# Shaping a minibinder for a Bradyrhizobium phage tail protein

The target, a phage tail protein from Bradyrhizobium: MPVGEYVSPDGRLKFLVTCPDGDWTVGFDGFPWHTHGSILAELSGQDEISAVERFLADLIGNVSVIALTRISGELTSVWVTDDPQGALRDCRKYGQDDETVEFRLWNGTRVDI

The starting design, a 72-residue minibinder: MRVLNDHEKDALELLQNKMKKIVKLYSKSPKLAKPLEEGIAEFNSIVQQLKSGKIDSKIMWFLAKQLFHRFQ

A model of the two together, with the target as the first chain:
Amino acid sequence: MPVGEYVSPDGRLKFLVTCPDGDWTVGFDGFPWHTHGSILAELSGQDEISAVERFLADLIGNVSVIALTRISGELTSVWVTDDPQGALRDCRKYGQDDETVEFRLWNGTRVDI
Amino acid sequence: MRVLNDHEKDALELLQNKMKKIVKLYSKSPKLAKPLEEGIAEFNSIVQQLKSGKIDSKIMWFLAKQLFHRFQ
């Protein structure tokens, strides 16, 4: 049922765009985070399709910051963050003992916070 | 229901406040009614799992952040 599947240049992430029953839904394959076109539209002031297209373009175009959470070295969560400093702070305060978060672009470039 | 320690109570209160802010921000948008209603139900389920002892506060935090990041 995916409308689009996009694999990062290093092959490590797959982003899925789906639209079940007209409900645009996007996220990284194998991970629990997702969001909806309706939410993206509300945040951007665009219609849903335009909001999803812009979100995808920003992701693939290496504009968006991707957060990666590991627990004991195992990748457990991947999401697009608008606040990487907050994500780092929250991980340190509330995360599991061996939980870390790091940041990258779609092309694999490390983002230092 | 199990008794929560002080750390668990503090974490729960923080997450409840974050959820209230999300509801306040998005409740006026009719197109968001379904995702918001779904999110509220998911959050309530997470809280019930914590209180019943099925999960601890660290797992609660992991589950809740996936939910909150959906609305970022």

The site includes a target loop from P32 to H36, followed by a helix bearing S38, I39, E42 and L43. Strands contribute S77, W79 and E99, and another helix presents D90 and Y94. The binder's third helix makes most of the starting contacts.

All structures and binding outcomes here are computed, and none has been measured. Each mutant is built on and compared with the best design so far, called the reference.

## 1. Q72K

The binder's last residue, Q72, rests against target D82. Is Q72K positive, negative or neutral for affinity?

Result: Neutral, by prediction. Lysine only grazes target L43 and D82, forming no salt bridge despite its positive charge. The starting design remains the reference.

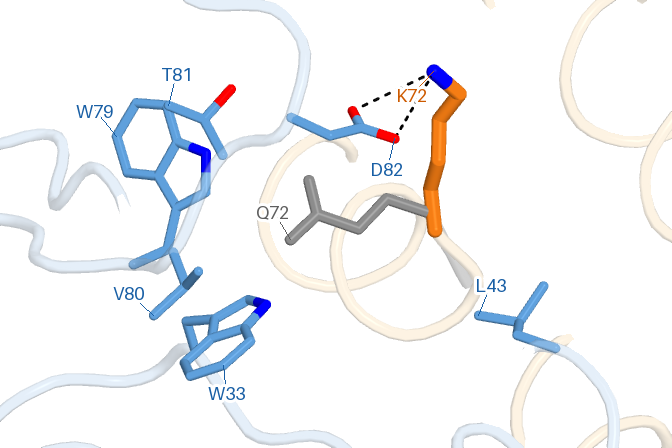
Q72K near target L43 and D82, with the old side chain gray, the new one orange and target residues blue. Dashes in these pictures mark polar contacts in a single prediction; the discussion ignores those that don't recur across predictions.

## 2. W61F

On binder helix 3, W61 lies against target D90 and Y94. Does W61F give a stronger binder, a weaker one or no change?

Result: A stronger binder is predicted, and this mutant becomes the reference. Phenylalanine keeps the same partners, while binder K65 switches its salt bridge from target E99 to D90. The smaller ring may fit more comfortably.

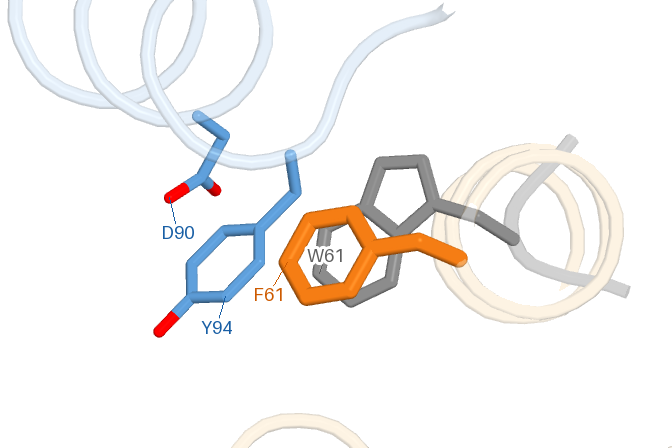
W61F beside target D90 and Y94.

## 3. R70Q

Binder R70, on helix 3, lines target H34, T35 and H36, with a backbone hydrogen bond to T35. What does R70Q do to binding?

Result: Little effect is expected. Glutamine retains the H34 contact and the backbone bond, suggesting that arginine's charge is dispensable.

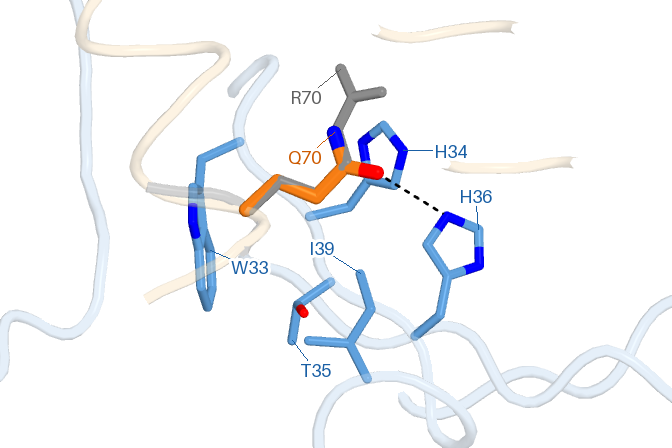
R70Q along target H34, T35 and H36.

## 4. F61L

Binder F61 presses against target D90 and Y94. Does the F61L mutant bind more tightly than the reference?

Result: No, predicted binding is far weaker. Leucine scarcely reaches Y94, and binder K65 loses its salt bridge to D90. A branched hydrophobic side chain apparently cannot replace the ring's broad face.

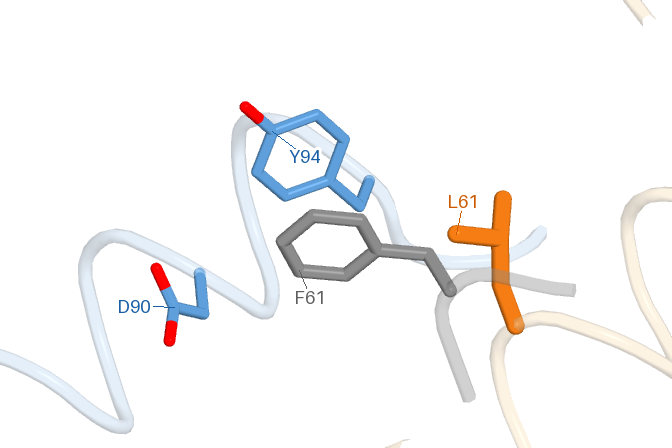
F61L beside target D90 and Y94.

## 5. F61Y

F61Y adds a hydroxyl to the binder ring that meets target D90 and Y94. Is that positive, negative or neutral for affinity?

Result: Strongly negative, in the prediction. Tyrosine keeps those partners, though binder Q72 leaves target D82. The contacts do not explain so large a drop, but the hydroxyl may be costly to accommodate.

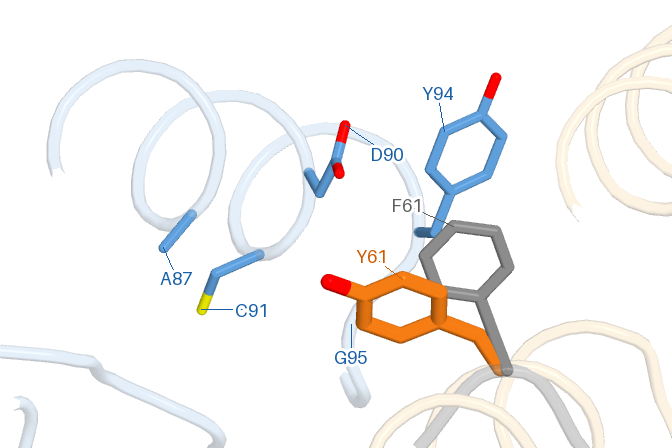
F61Y among target A87, D90, C91 and Y94.

## 6. Q66Y

Q66, on binder helix 3, hydrogen-bonds to target S77. Where does Q66Y belong: stronger, weaker or unchanged?

Result: Weaker, as modelled. Tyrosine keeps the bond and adds contact with target P32, W33 and W79. Other contacts form elsewhere, but binder Y26 loses target L43, binder F62 loses S77, and binder K65 loses its bridge to target D90. The bulkier ring may unsettle the surrounding fit.

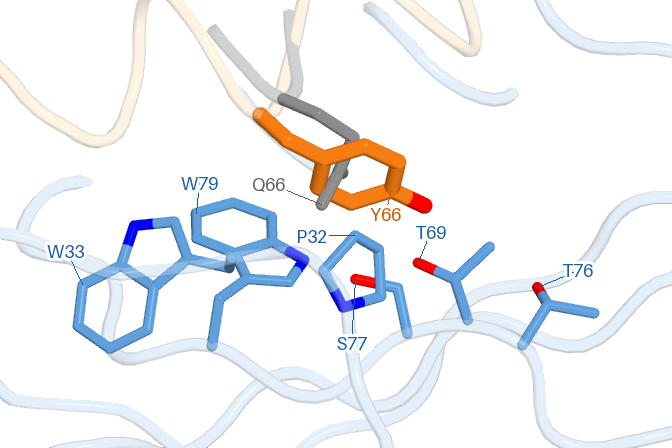
Q66Y among target P32, W33, S77 and W79.

## 7. F62H

Binder F62, also on helix 3, sits against target S77. How does F62H affect binding?

Result: No real effect is predicted. Histidine only brushes target T69 and E99, so phenylalanine's contact with S77 seems nonessential.

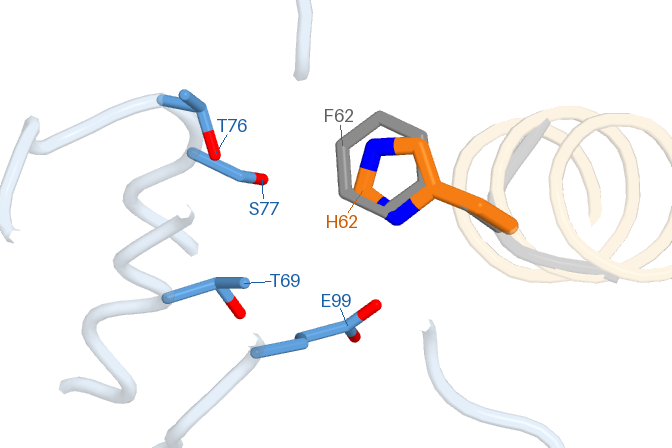
F62H near target T69, S77 and E99.

## 8. Q72Y

In the reference, binder Q72 touches target D82 and hydrogen-bonds to the backbone of target V80. Does Q72Y tighten binding?

Result: No, computed binding is essentially unchanged. Tyrosine meets target L43 and the binder shifts. Binder H7 and L25 gain contacts while binder Y26 and L32 lose some, possibly an even trade.

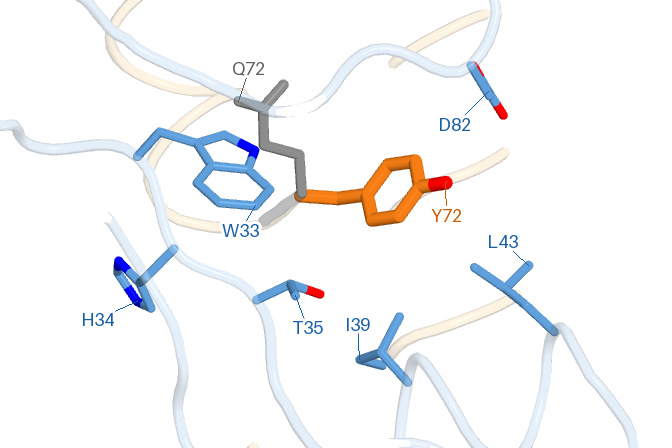
Q72Y near target L43 and D82, with the old binder overlaid on the new pose.

## 9. F62N

F62N replaces the binder ring touching target S77 with a small amide. Is it positive, negative or neutral for affinity?

Result: Negative, the prediction says. Asparagine makes only glancing contact with target E99. Lost packing may contribute, but the contacts do not explain why histidine is tolerated and asparagine is not.

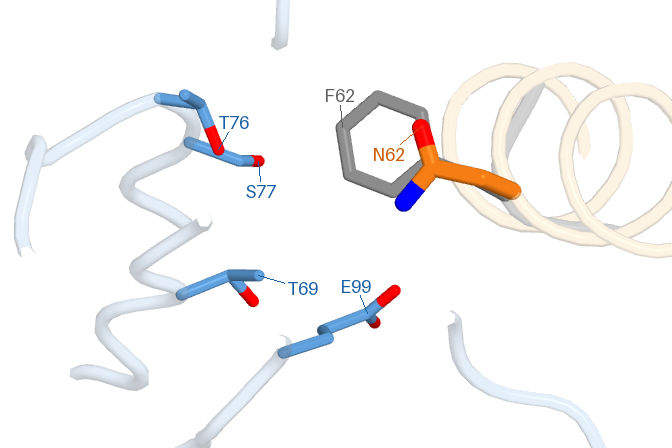
F62N near target S77 and E99.

## 10. F62D

F62D puts an acid where binder F62 meets target S77. Is the mutant a stronger binder, a weaker one or no different?

Result: A weaker binder is expected. Aspartate hydrogen-bonds to target Q96 but sits near target E99, where like charges probably repel. Binder Q66 loses its bond to S77, and binder K65 moves from target D90 to E99.

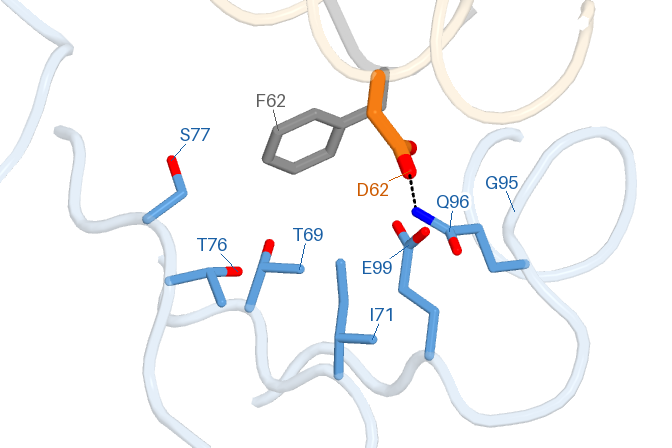
F62D near target S77, Q96 and E99.

## 11. K65Y

On binder helix 3, K65 leans on target D90 and forms a salt bridge with it. What does K65Y mean for binding?

Result: It impairs predicted binding. Tyrosine still touches D90 and hydrogen-bonds to it, but a neutral hydroxyl is probably a poor substitute for the charge pair.

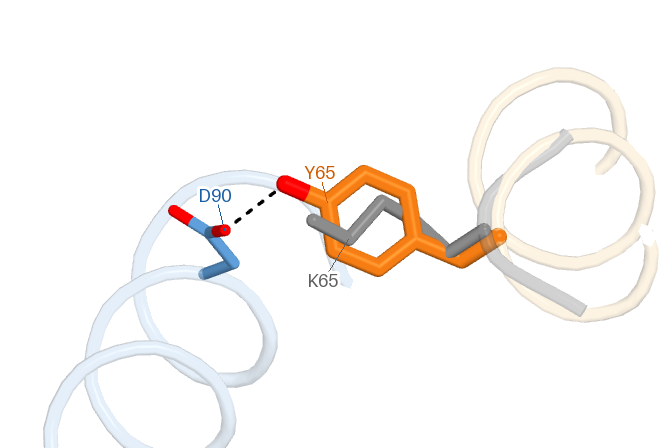
K65Y beside target D90.

## 12. F62T

F62T trades the binder's ring against target S77 for a short, branched alcohol. Does this mutant bind more tightly?

Result: No, modelled binding stays about level. Threonine hydrogen-bonds to target E99, and binder I59 reaches target Q96. These gains may offset losing both the ring and binder Q66's bond to S77.

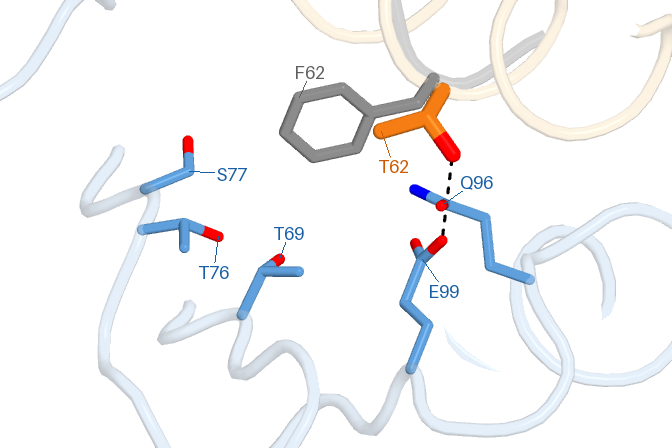
F62T near target S77, Q96 and E99.

## 13. K58T

Binder K58, on helix 3, runs along target G95 and Q96 and forms a salt bridge with D97. Does K58T rate as positive, negative or neutral?

Result: Negative for predicted affinity. Threonine retains only Q96, and likely lacks the length and charge to engage the rest of this loop.

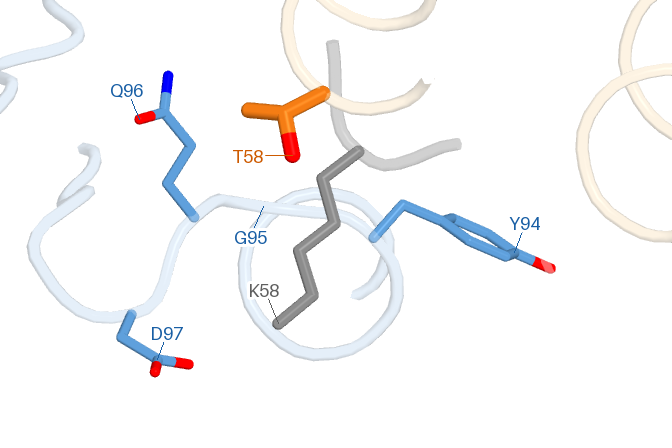
K58T beside target G95, Q96 and D97.

## 14. L14F

L14, on binder helix 1, contacts target Y94. Is L14F stronger, weaker or unchanged?

Result: About unchanged, as computed. Phenylalanine also meets Y94, apparently serving as well as leucine. Binder F62 and R70 gain contacts and binder K65 swaps target D90 for E99, with no net benefit.

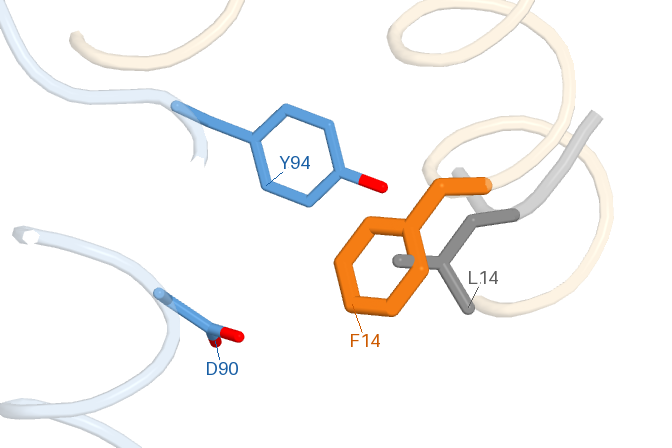
L14F near target D90 and Y94.

## 15. Q72A

Q72A trims the binder side chain that touches target D82 and bonds to the backbone of target V80. What happens to binding?

Result: Almost nothing, by prediction. Alanine loses the bond and merely skims target L43 and D82, suggesting that this terminal side chain contributes little.

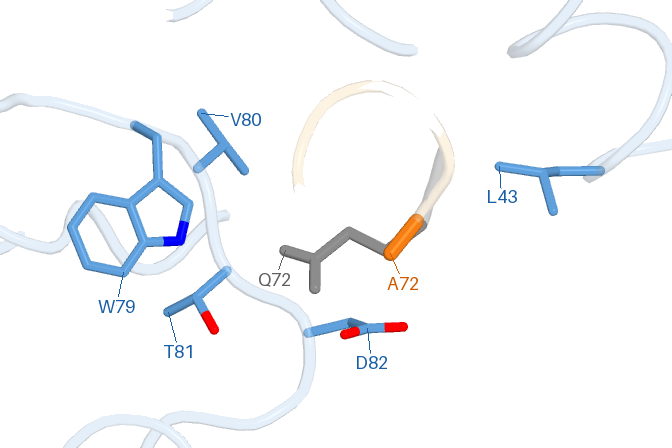
Q72A near target L43, V80 and D82.

## 16. L32Y

L32, in the loop after binder helix 1, nestles against target S38, I39 and E42. Does L32Y bind more tightly than the reference?

Result: Yes, predicted binding is far tighter, and L32Y joins W61F in the reference. Tyrosine hydrogen-bonds to target D23, H36 and S38 and lies against D23, H36 and I39. A ring with a polar tip seems well suited to this mixed surface.

The binder also shifts, which may contribute. Its H7 reaches target K93 and its L25 reaches I39, while its Y26 leaves target E42 and L43 and its F62 leaves target S77.

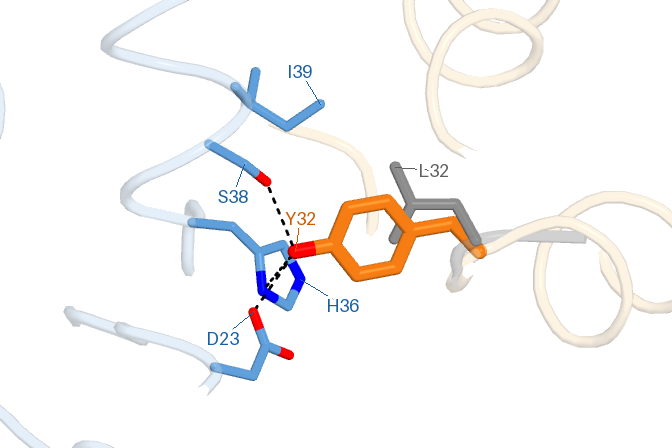
L32Y among target D23, H36, S38 and I39, with the old binder overlaid on the new pose.

## 17. S29F

In the same binder loop, S29 now has only slight contact with target S38. Is S29F positive, negative or neutral for affinity?

Result: Positive, as modelled, and this mutant becomes the reference. Phenylalanine covers target S38, I39 and E42, probably filling space that serine leaves open. Binder K31 takes over the hydrogen bond to S38 from binder Y32, and binder K28 loses its packing against E42.

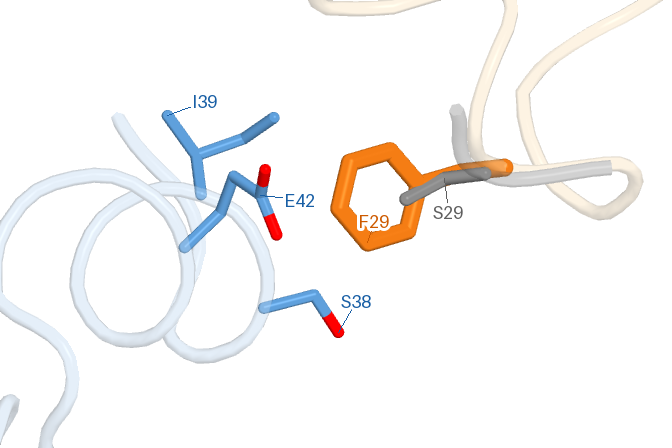
S29F beside target S38, I39 and E42.

## 18. H7L

On binder helix 1, H7 touches target K93 and Y94 and hydrogen-bonds to the K93 backbone. Does H7L make the binder stronger, weaker or no different?

Result: No real difference is predicted, so H7 stays. Leucine keeps the packing without the hydrogen bond. A new bond from binder K58 to the backbone of target G95 may compensate.

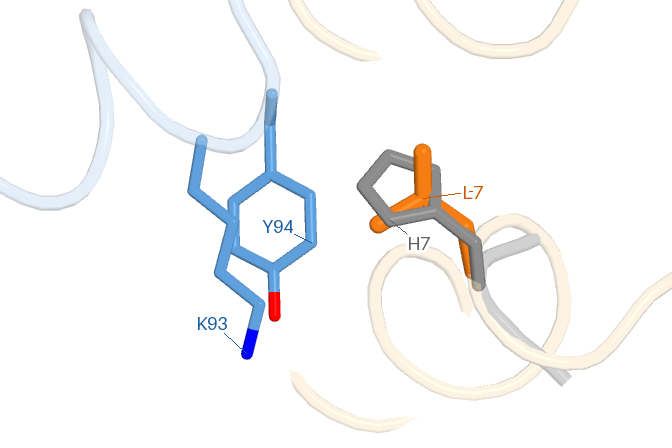
H7L beside target K93 and Y94.

## What this target wants

The best design carries W61F, L32Y and S29F, and is predicted to bind far better than the start, with a confidently modelled interface.

Its sequence: MRVLNDHEKDALELLQNKMKKIVKLYSKFPKYAKPLEEGIAEFNSIVQQLKSGKIDSKIMFFLAKQLFHRFQ

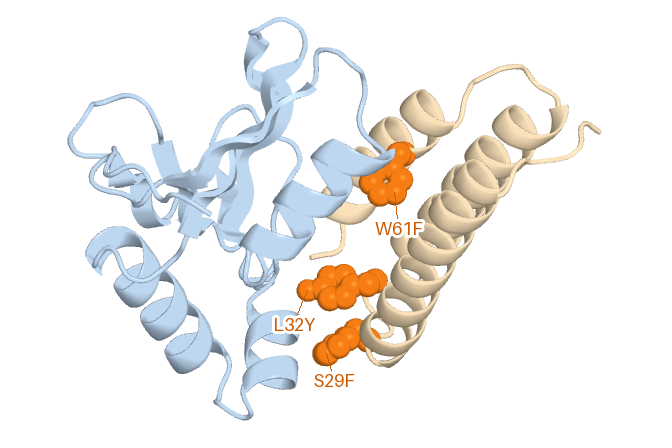
The final complex, with the target pale blue, the binder pale orange and the side chains changed by S29F, L32Y and W61F as orange spheres.

The predictions favor aromatic anchors on two patches of the target. Against target D90 and Y94, binder position 61 does best with phenylalanine: tryptophan fares worse, and leucine and tyrosine far worse. Around target I39, they favor phenylalanine at binder position 29 and especially tyrosine at 32, which also hydrogen-bonds to target D23 and H36.

They also favor keeping binder K58 and K65 within reach of the target's acids, D97 for the former and D90 or E99 for the latter, and keeping binder Q66 beside target S77. Binder positions 7, 14, 70 and 72 tolerate the changes tried, and position 62 accepts phenylalanine, histidine or threonine.

The predictions argue against asparagine or aspartate at binder position 62, threonine at 58, and tyrosine at 65 or 66. A larger ring can add contacts and still lower predicted affinity, so each one needs judging by its effect on the whole interface.